A single arginine stands out near the end of our target, an ATPase from Enterobacteriaceae, or possibly one domain of it. It is the only charged side chain in a site otherwise built from neutral strands and loops. Every structure and outcome we will discuss is a computed prediction, untested by experiment.

Here is the target: MHQSGSVSLCRSAISVLVATALYSPIALASTVEYGETVDGVGLEKDIQLVYGTANNTKINPGGEQHIKEFGVSSNTEINGGYQYIEMNGTAEYSVLNDGYQIVQMGGAVNQTTLNNGVLQVYGARLAP

And here is our starting minibinder: QIIFKWGKAGNSPPNLDPAGPDLPATITIRVEDGNVEIEVEPEEETEEIEEAIEELVEAIIELFQQ

The two are predicted to dock like this:
């Protein structure tokens, strides 16, 4: 019987086993750093974290784009998958053809074209 | 600011800016095969908020109906 000193273990092995075995697989993530600009990235089974600027991103099924504080995305095509706009993040000229655009409290979107899919806005202002 | 377009000429967007401090709500717009469903879930339910929701929903529907 192989014991990672792990097993422990005896008393904690069960806890470790359950937690580890239940959370695979892991999506790959990349980061667009503050002051950095990327262009034309395609996302499938990938996560893009945007603190800088991302232009012309295509989000396909399984892909996610997370626009972080002060991050900006422009001309994103959502063809399945998820675009999240977090507090103080901004998405401009997105086209939603399938999947989700989710605007969290404090996030901003401008000129999203909704052809098909789900747009959800948290903390929206109801004043004219 | 959010501008919506549904396969046809779009018009002035509804005011869906989540940064505002006024009557916060969660708005969900689902478009599937040409069918539009709109849900608005305000944090508070007062008569004024319900009226604002109805006006918002009508405005959004008009964008999809032309």
């Amino acid at each position: 019987m192989h014991q990672s000193g792990s097993v422990s273990l005896c008393r904690s092995a069960i806890s470790v086993l359950v937690a580890t075995a239940l959370y695979s697989p892991i999506a790959l993530a990349s980061t667009v750093e503050y002051g950095e600009t990327v262009d034309g990235v395609g996302l499938e089974k990938d996560i893009q974290l945007v603190y800088g600027t991302a232009n012309n991103t295509k989000i396909n099924p399984g892909g996610e784009q997370h626009i972080k504080e002060f991050g900006v995305s422009s001309n994103t095509e959502i063809n399945g998958g998820y675009q999240y706009i977090e507090m103080n993040g901004t998405a401009e000229y997105s086209v939603l053809n399938d999947g989700y655009q989710i605007v969290q409290m404090g996030g901003a979107v401008n000129q999203t074209t909704l052809n098909n899919g789900v747009l959800q806005v948290y903390g929206a202002r109801l004043a004219p | 600011q959010i501008i919506f377009k549904w396969g046809k000429a779009g018009n002035s967007p509804p005011n869906l800016d989540p940064a505002g401090p006024d009557l916060p709500a969660t708005i969900t717009i689902r478009v599937e095969d040409g069918n539009v469903e709109i849900e608005v879930e305000p944090e508070e339910e007062t008569e004024e908020i319900e009226e604002a929701i109805e006006e918002l929903v009508e405005a959004i529907i008009e964008l999809f109906q032309q």

The binder has 66 residues, so any number above 100 belongs to the target, including our arginine, R125. At the start, the binder's D22 forms a salt bridge with it, the third strand pairs with the target's backbone from G117 to A124, and the N-terminus and first strand reach V109, L114, L119 and V121. Each design is made from the best so far, which we call the template, and compared with it.

We begin with P18L+P24H. P18, in the second strand, has no lasting contact, while P24, in a loop, rests on G123. The design ranks about level with the template. The binder shifts, H24 adds R125, I2 leaves V121, and L18 finds no steady partner. Gain and loss may cancel, and we keep neither edit.

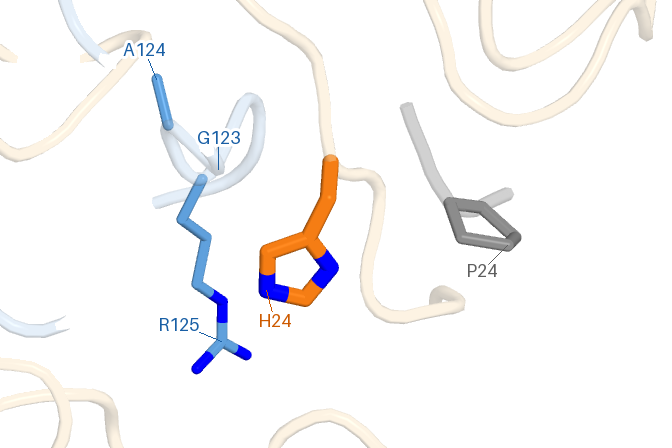
P24H beside target G123, A124 and R125, with the old side chain gray, the new one orange and the target's residues blue. The close-ups each come from a single predicted structure, whose polar contacts are dashed; some don't hold up in repeat predictions, and the text doesn't count them.

Next is F4H+I29W. F4, in the first strand, lies against L119; I29, in the third, touches L114 and pairs with the backbone of L119. This ranks worse, and the binder cannot be placed reliably. Histidine may be too polar for these leucines, or tryptophan too bulky.

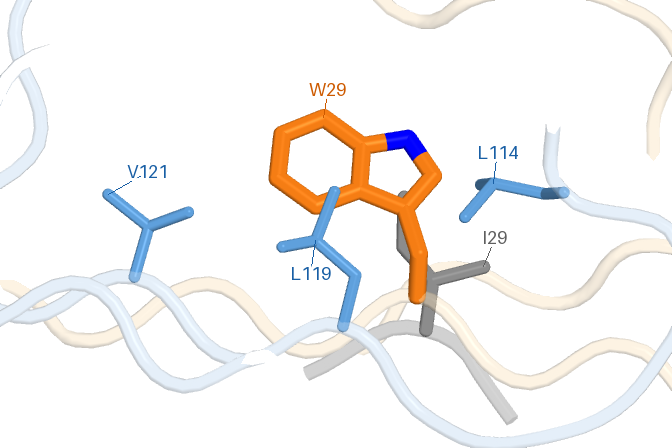
I29W with target L114, L119 and V121.

E32D+D33F takes us to the end of the third strand, where E32 grazes N116 and D33 hydrogen bonds to it through the backbone. The ranking hardly moves, so the template stays. Both contacts survive a shift in pose, probably because a backbone bond asks little of the side chain.

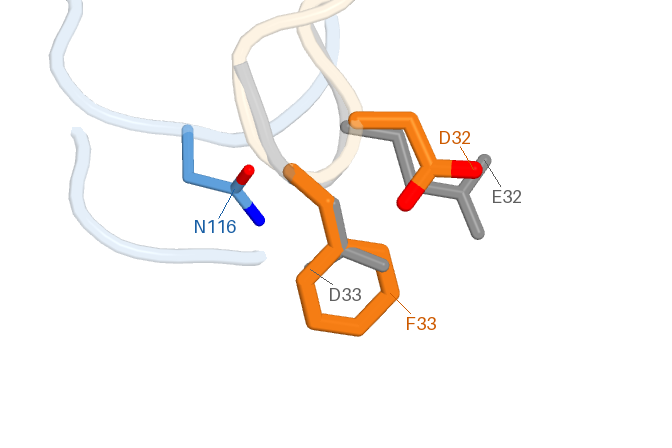
E32D+D33F near target N116.

Now consider I3N+P18I. I3, in the first strand, brushes N110, Q111 and T112, and P18 is still unengaged. The result is a near tie, and neither edit is kept. N3 skims V109 through Q111, I18 just reaches L126 and A127, and L23 leaves L126. Such light touches seem to count for little.

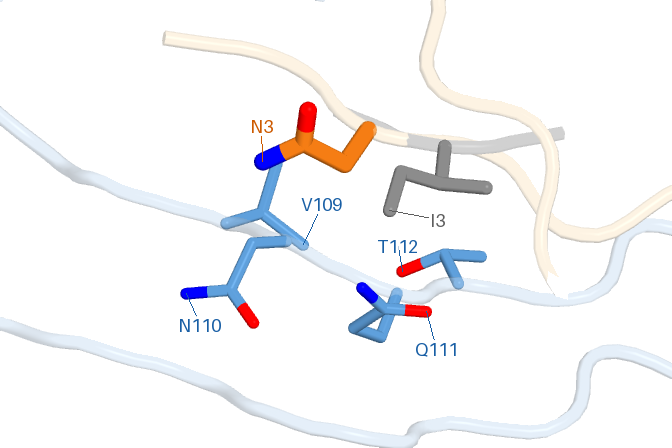
I3N alongside target V109 through T112.

D22N+I29S changes the loop aspartate that pairs with R125 and the isoleucine against L114. It ranks worse. There is no dependable pose to inspect, but asparagine cannot form the salt bridge and serine offers little hydrophobic surface, so either could be responsible.

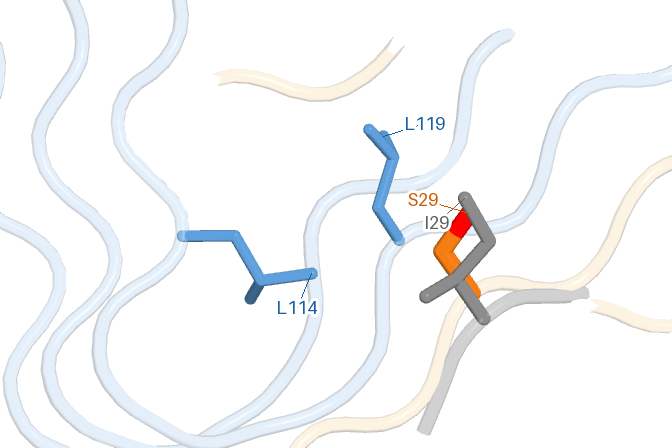
I29S with target L114 and L119.

In L23I+L56D, both old leucines face L126: L23 presses on it from a loop, and L56 grazes it from the helix. The pair ranks below the template, with its placement uncertain. A charge beside a hydrophobic residue could be costly, or could unsettle the helix, though we cannot exclude L23I.

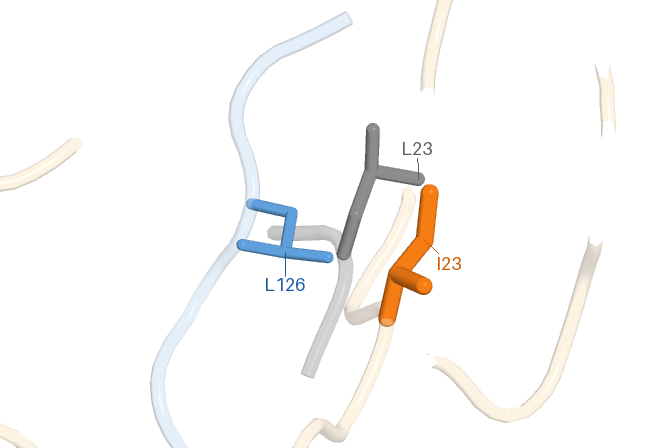
L23I near target L126.

What about K5Y+R30A? K5, in the first strand, pairs with the backbone of L114, and R30, in the third, leans on V118. We get much the same rank and keep the template. Y5 now lies against N110 and Q111, while A30 only skims G117 and V118. The aromatic ring may make up for what is lost.

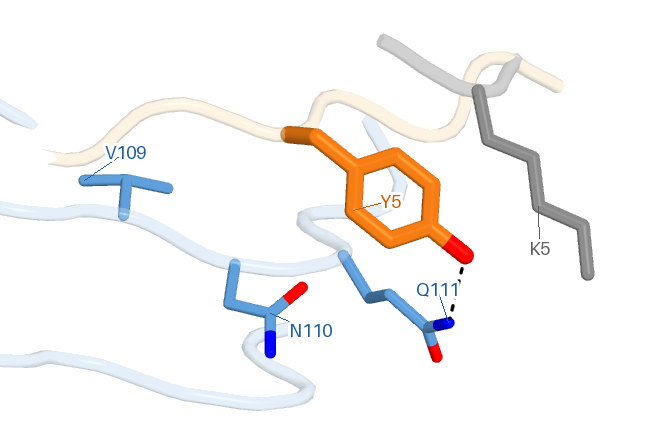
K5Y beside target V109, N110 and Q111.

F4L+V31T alters the phenylalanine on L119 and a third-strand valine that touches L114 and N116 while pairing with G117. This design ranks worse and yields no trustworthy pose. Threonine has nearly the shape of valine, so its hydroxyl may be unwelcome by L114, but the loss of the ring at position 4 could also matter.

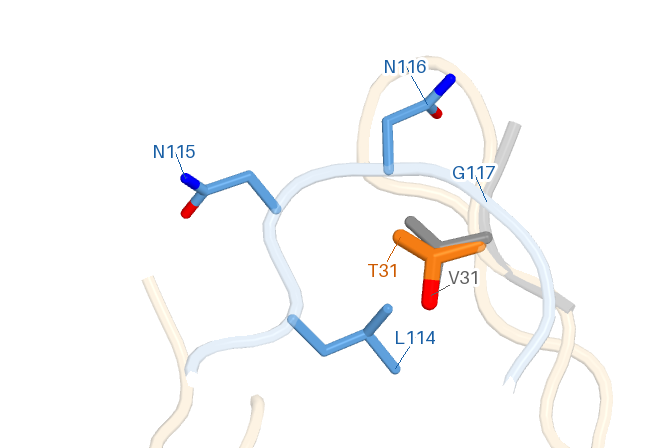
V31T with target L114 through G117.

With I3Y+F4W, we enlarge both the lightly touching I3 and its neighbor on L119. The rank is essentially unchanged, as is the template. Y3 grazes V109, W4 settles on V109 and V121, and D17 meets A127, while L23 loses L126. There appears to be room for large rings here, without a net benefit.

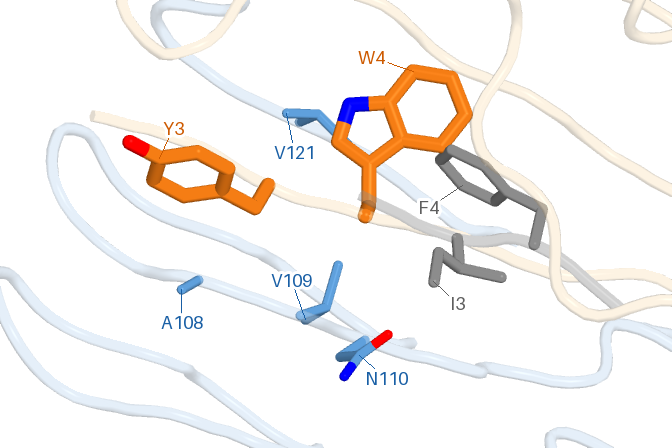
I3Y+F4W near target A108, V109, N110 and V121.

N15Q+I49V involves two faint contacts: loop residue N15 with R125, A127 and P128, and helix residue I49 with L126. It ranks alongside the template and is set aside. Q15 holds no regular contact and V49 still brushes L126, suggesting that both are peripheral in this pose.

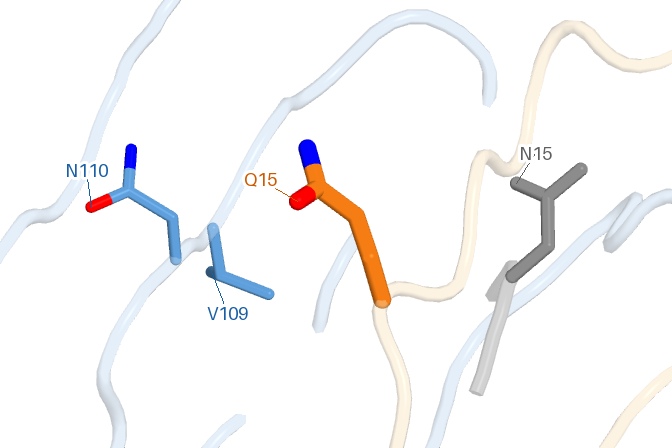
N15Q with target V109 and N110.

Then comes I3H+D17E. I3 sits lightly by N110 through T112, and D17, in the second strand, just reaches R125. The ranking stays about where it was, and so we retain the template. The binder moves, neither new residue engages, and I2 and L23 leave V121 and L126. Those hydrophobic contacts look dispensable.

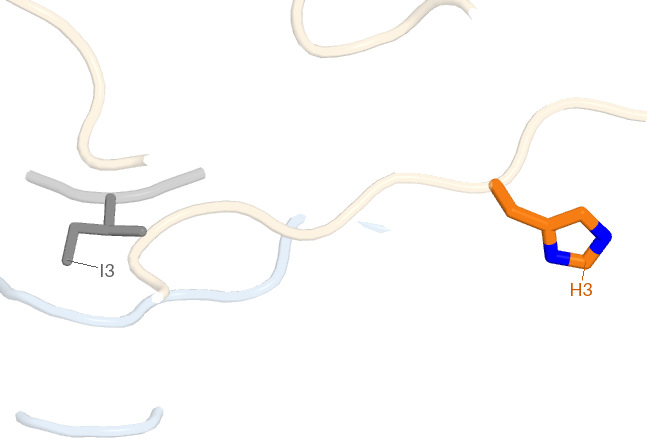
I3H, with no target residue near enough to draw.

P18L+I27L replaces the unengaged proline and a third-strand isoleucine that pairs with V121 and touches A124. This ranks better, and it becomes the template. L27 keeps the old contacts, but the pose shifts: L18 now bonds to the backbone of V109 and nestles among L119, V121 and L126. P13 gains T113 and N115, and N15 gains Q111, as I2 and L23 lose their packing.

Leucine offers a backbone NH that proline lacks, plus a longer hydrophobic side chain, which plausibly helps the second strand dock. Yet P18L did not do this alongside P24H, nor did P18I alongside I3N. The effect seems to depend on context, so the credit goes to the pair.

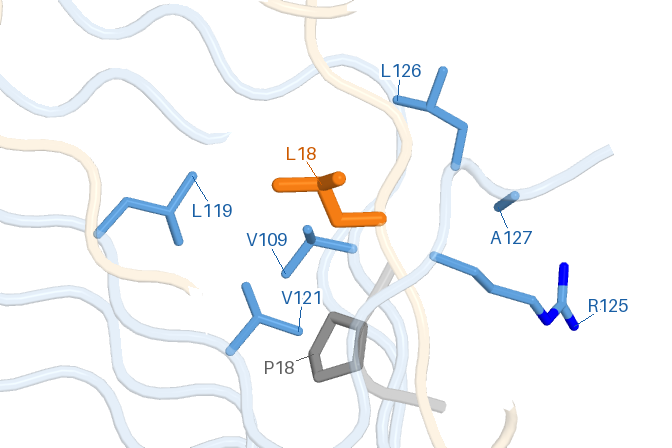
P18L among target V109, L119, V121 and L126.

From this template we make P13Y+A19W. P13 rests its loop on T113 and N115; A19, in the second strand, touches A108 and pairs with the backbone of R125. The design ranks worse. Y13 only skims T113 through N115, W19 lies on P128, L18 loses its bond to V109 and its packing on L119, and G20 loses its bond to G107. Tryptophan may be prying the strand away, although the loop loosens too.

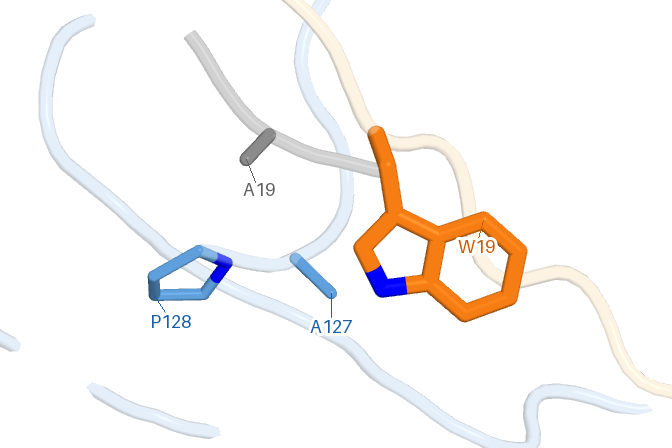
A19W with target A127 and P128.

A19N+G20K changes the same alanine and the adjacent glycine, which pairs with G107. It also falls below the template. N19 scarcely reaches A108, and K20 turns to A127 and P128. L18 and L23 gain bonds to R125 and A124, but D17 loses its bonds to Q111, and D22 trades its G123 bond for packing. This stretch probably needs small residues to lie in place.

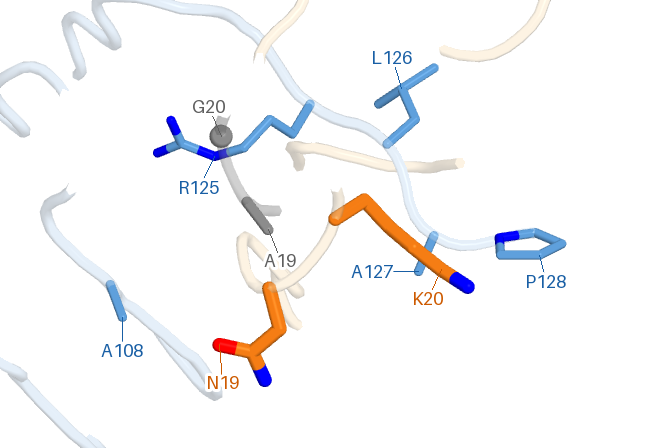
A19N+G20K near target A108 and R125 through P128.

Take D17T+I29T. D17 now touches N110, hydrogen bonds to Q111 and pairs with A127, while I29 lies against L114 and L119. This ranks far worse, leaving no reliable pose. Every design that replaces I29 has lost ground, which suggests that its aliphatic shape matters, though each carried a second edit.

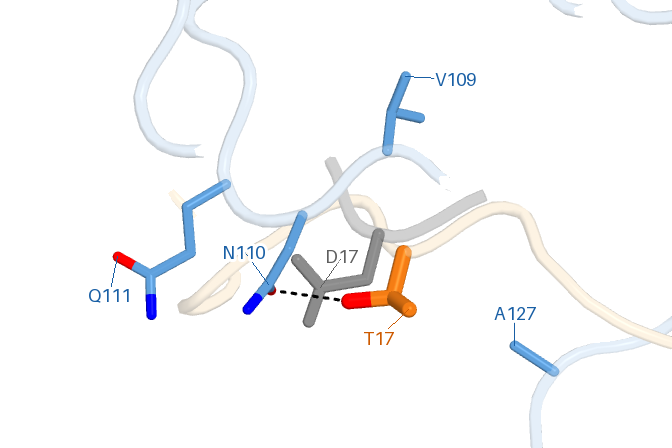
D17T with target V109, N110, Q111 and A127.

P14N+E32A replaces a loop proline that brushes T112 through L114 and the third-strand glutamate that grazes N116. It ranks worse than the template. Both new residues touch the target only faintly, but next door P13 comes off T113 and N115, and N15 loses a hydrogen bond to T113. The rigid proline may hold its neighbors in position, though E32A could contribute as well.

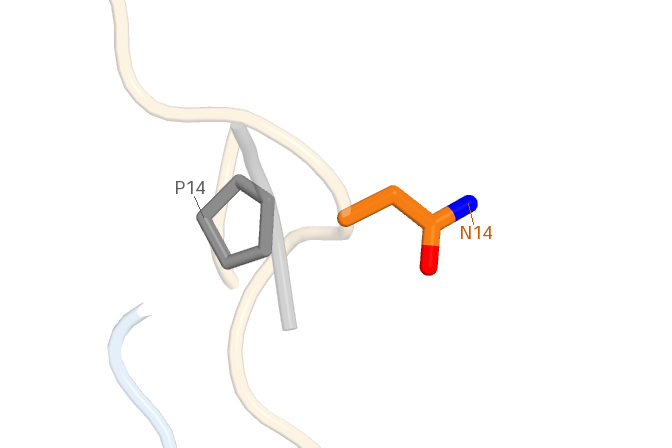
P14N, with no target residue close enough to show.

D17N+P21M edits the aspartate that bonds to Q111 and A127, along with a loop proline resting on M105. The design ranks far better and takes over as the template. N17 keeps the bonds to the backbones of Q111 and A127. M21 pairs with G123 and lies along R125, G20 adds a backbone bond to G106, and L23 meets R125. Meanwhile D22 gives up its G123 bond and its packing on R125, and A25 its bond to A124.

Replacing proline may free the backbone for pairing, while methionine suits the hydrocarbon stem of arginine. A neutral amide at position 17 may also sit more easily among uncharged neighbors. We cannot separate the two effects.

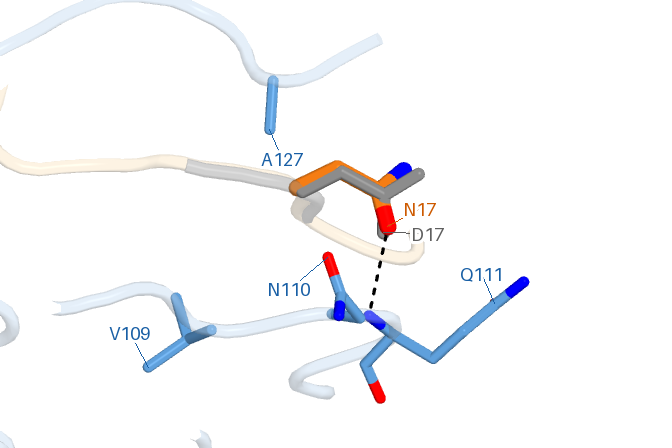
D17N with target V109, N110, Q111 and A127.

L16P+G20P changes two second-strand residues. L16 pairs with the backbones of Q111 and T112 and touches L114, while G20 pairs with G106 and G107. The design ranks far worse. The binder shifts, P16 has no lasting contact, and P20 merely grazes L126. P13 and N15 lose their hold on T113, and N17 its bond to Q111, although A25 regains A124. Proline cannot donate a backbone hydrogen bond, so the likely cause is broken strand pairing.

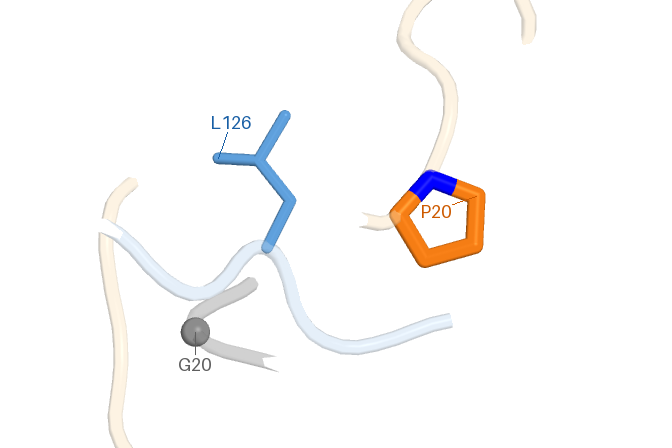
G20P near target L126.

Our best design therefore carries D17N+P18L+P21M+I27L. It ranks far better than the start, and its interface is predicted with confidence.

Here is its sequence: QIIFKWGKAGNSPPNLNLAGMDLPATLTIRVEDGNVEIEVEPEEETEEIEEAIEELVEAIIELFQQ

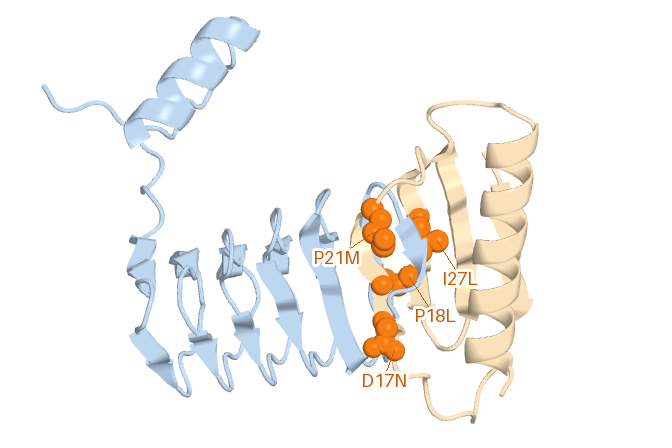
The whole final complex, with the target pale blue, the binder pale orange and the side chains that differ from the start as orange spheres.

So what does this target want from a binder? The predictions favor backbone pairing along two stretches. Binder positions 16 through 21 bond to the target's G106 to T112 segment and to G123, R125 and A127, while positions 25 through 31 follow G123 back to G117. Aliphatic side chains fill in around those bonds: leucine at 18 among L119, V121 and L126, leucine at 27 against A124, and L16, I29 and V31 around L114.

The favored design has small residues at 19 and 20, asparagines at 15 and 17 to bond with Q111 and T113, and prolines in the loop at 13 and 14. Our arginine, R125, is met by an aspartate at 22, flanked by hydrophobic side chains at 21 and 23.

The predictions discourage proline within the paired strand, large side chains at 19 and 20, polar or oversized replacements at 29, and perhaps a hydroxyl at 31 or a charge at 56. Since every edit comes with a partner, these preferences are inferences, but together they favor a backbone free to pair, backed by hydrophobic side chains of the size that fits.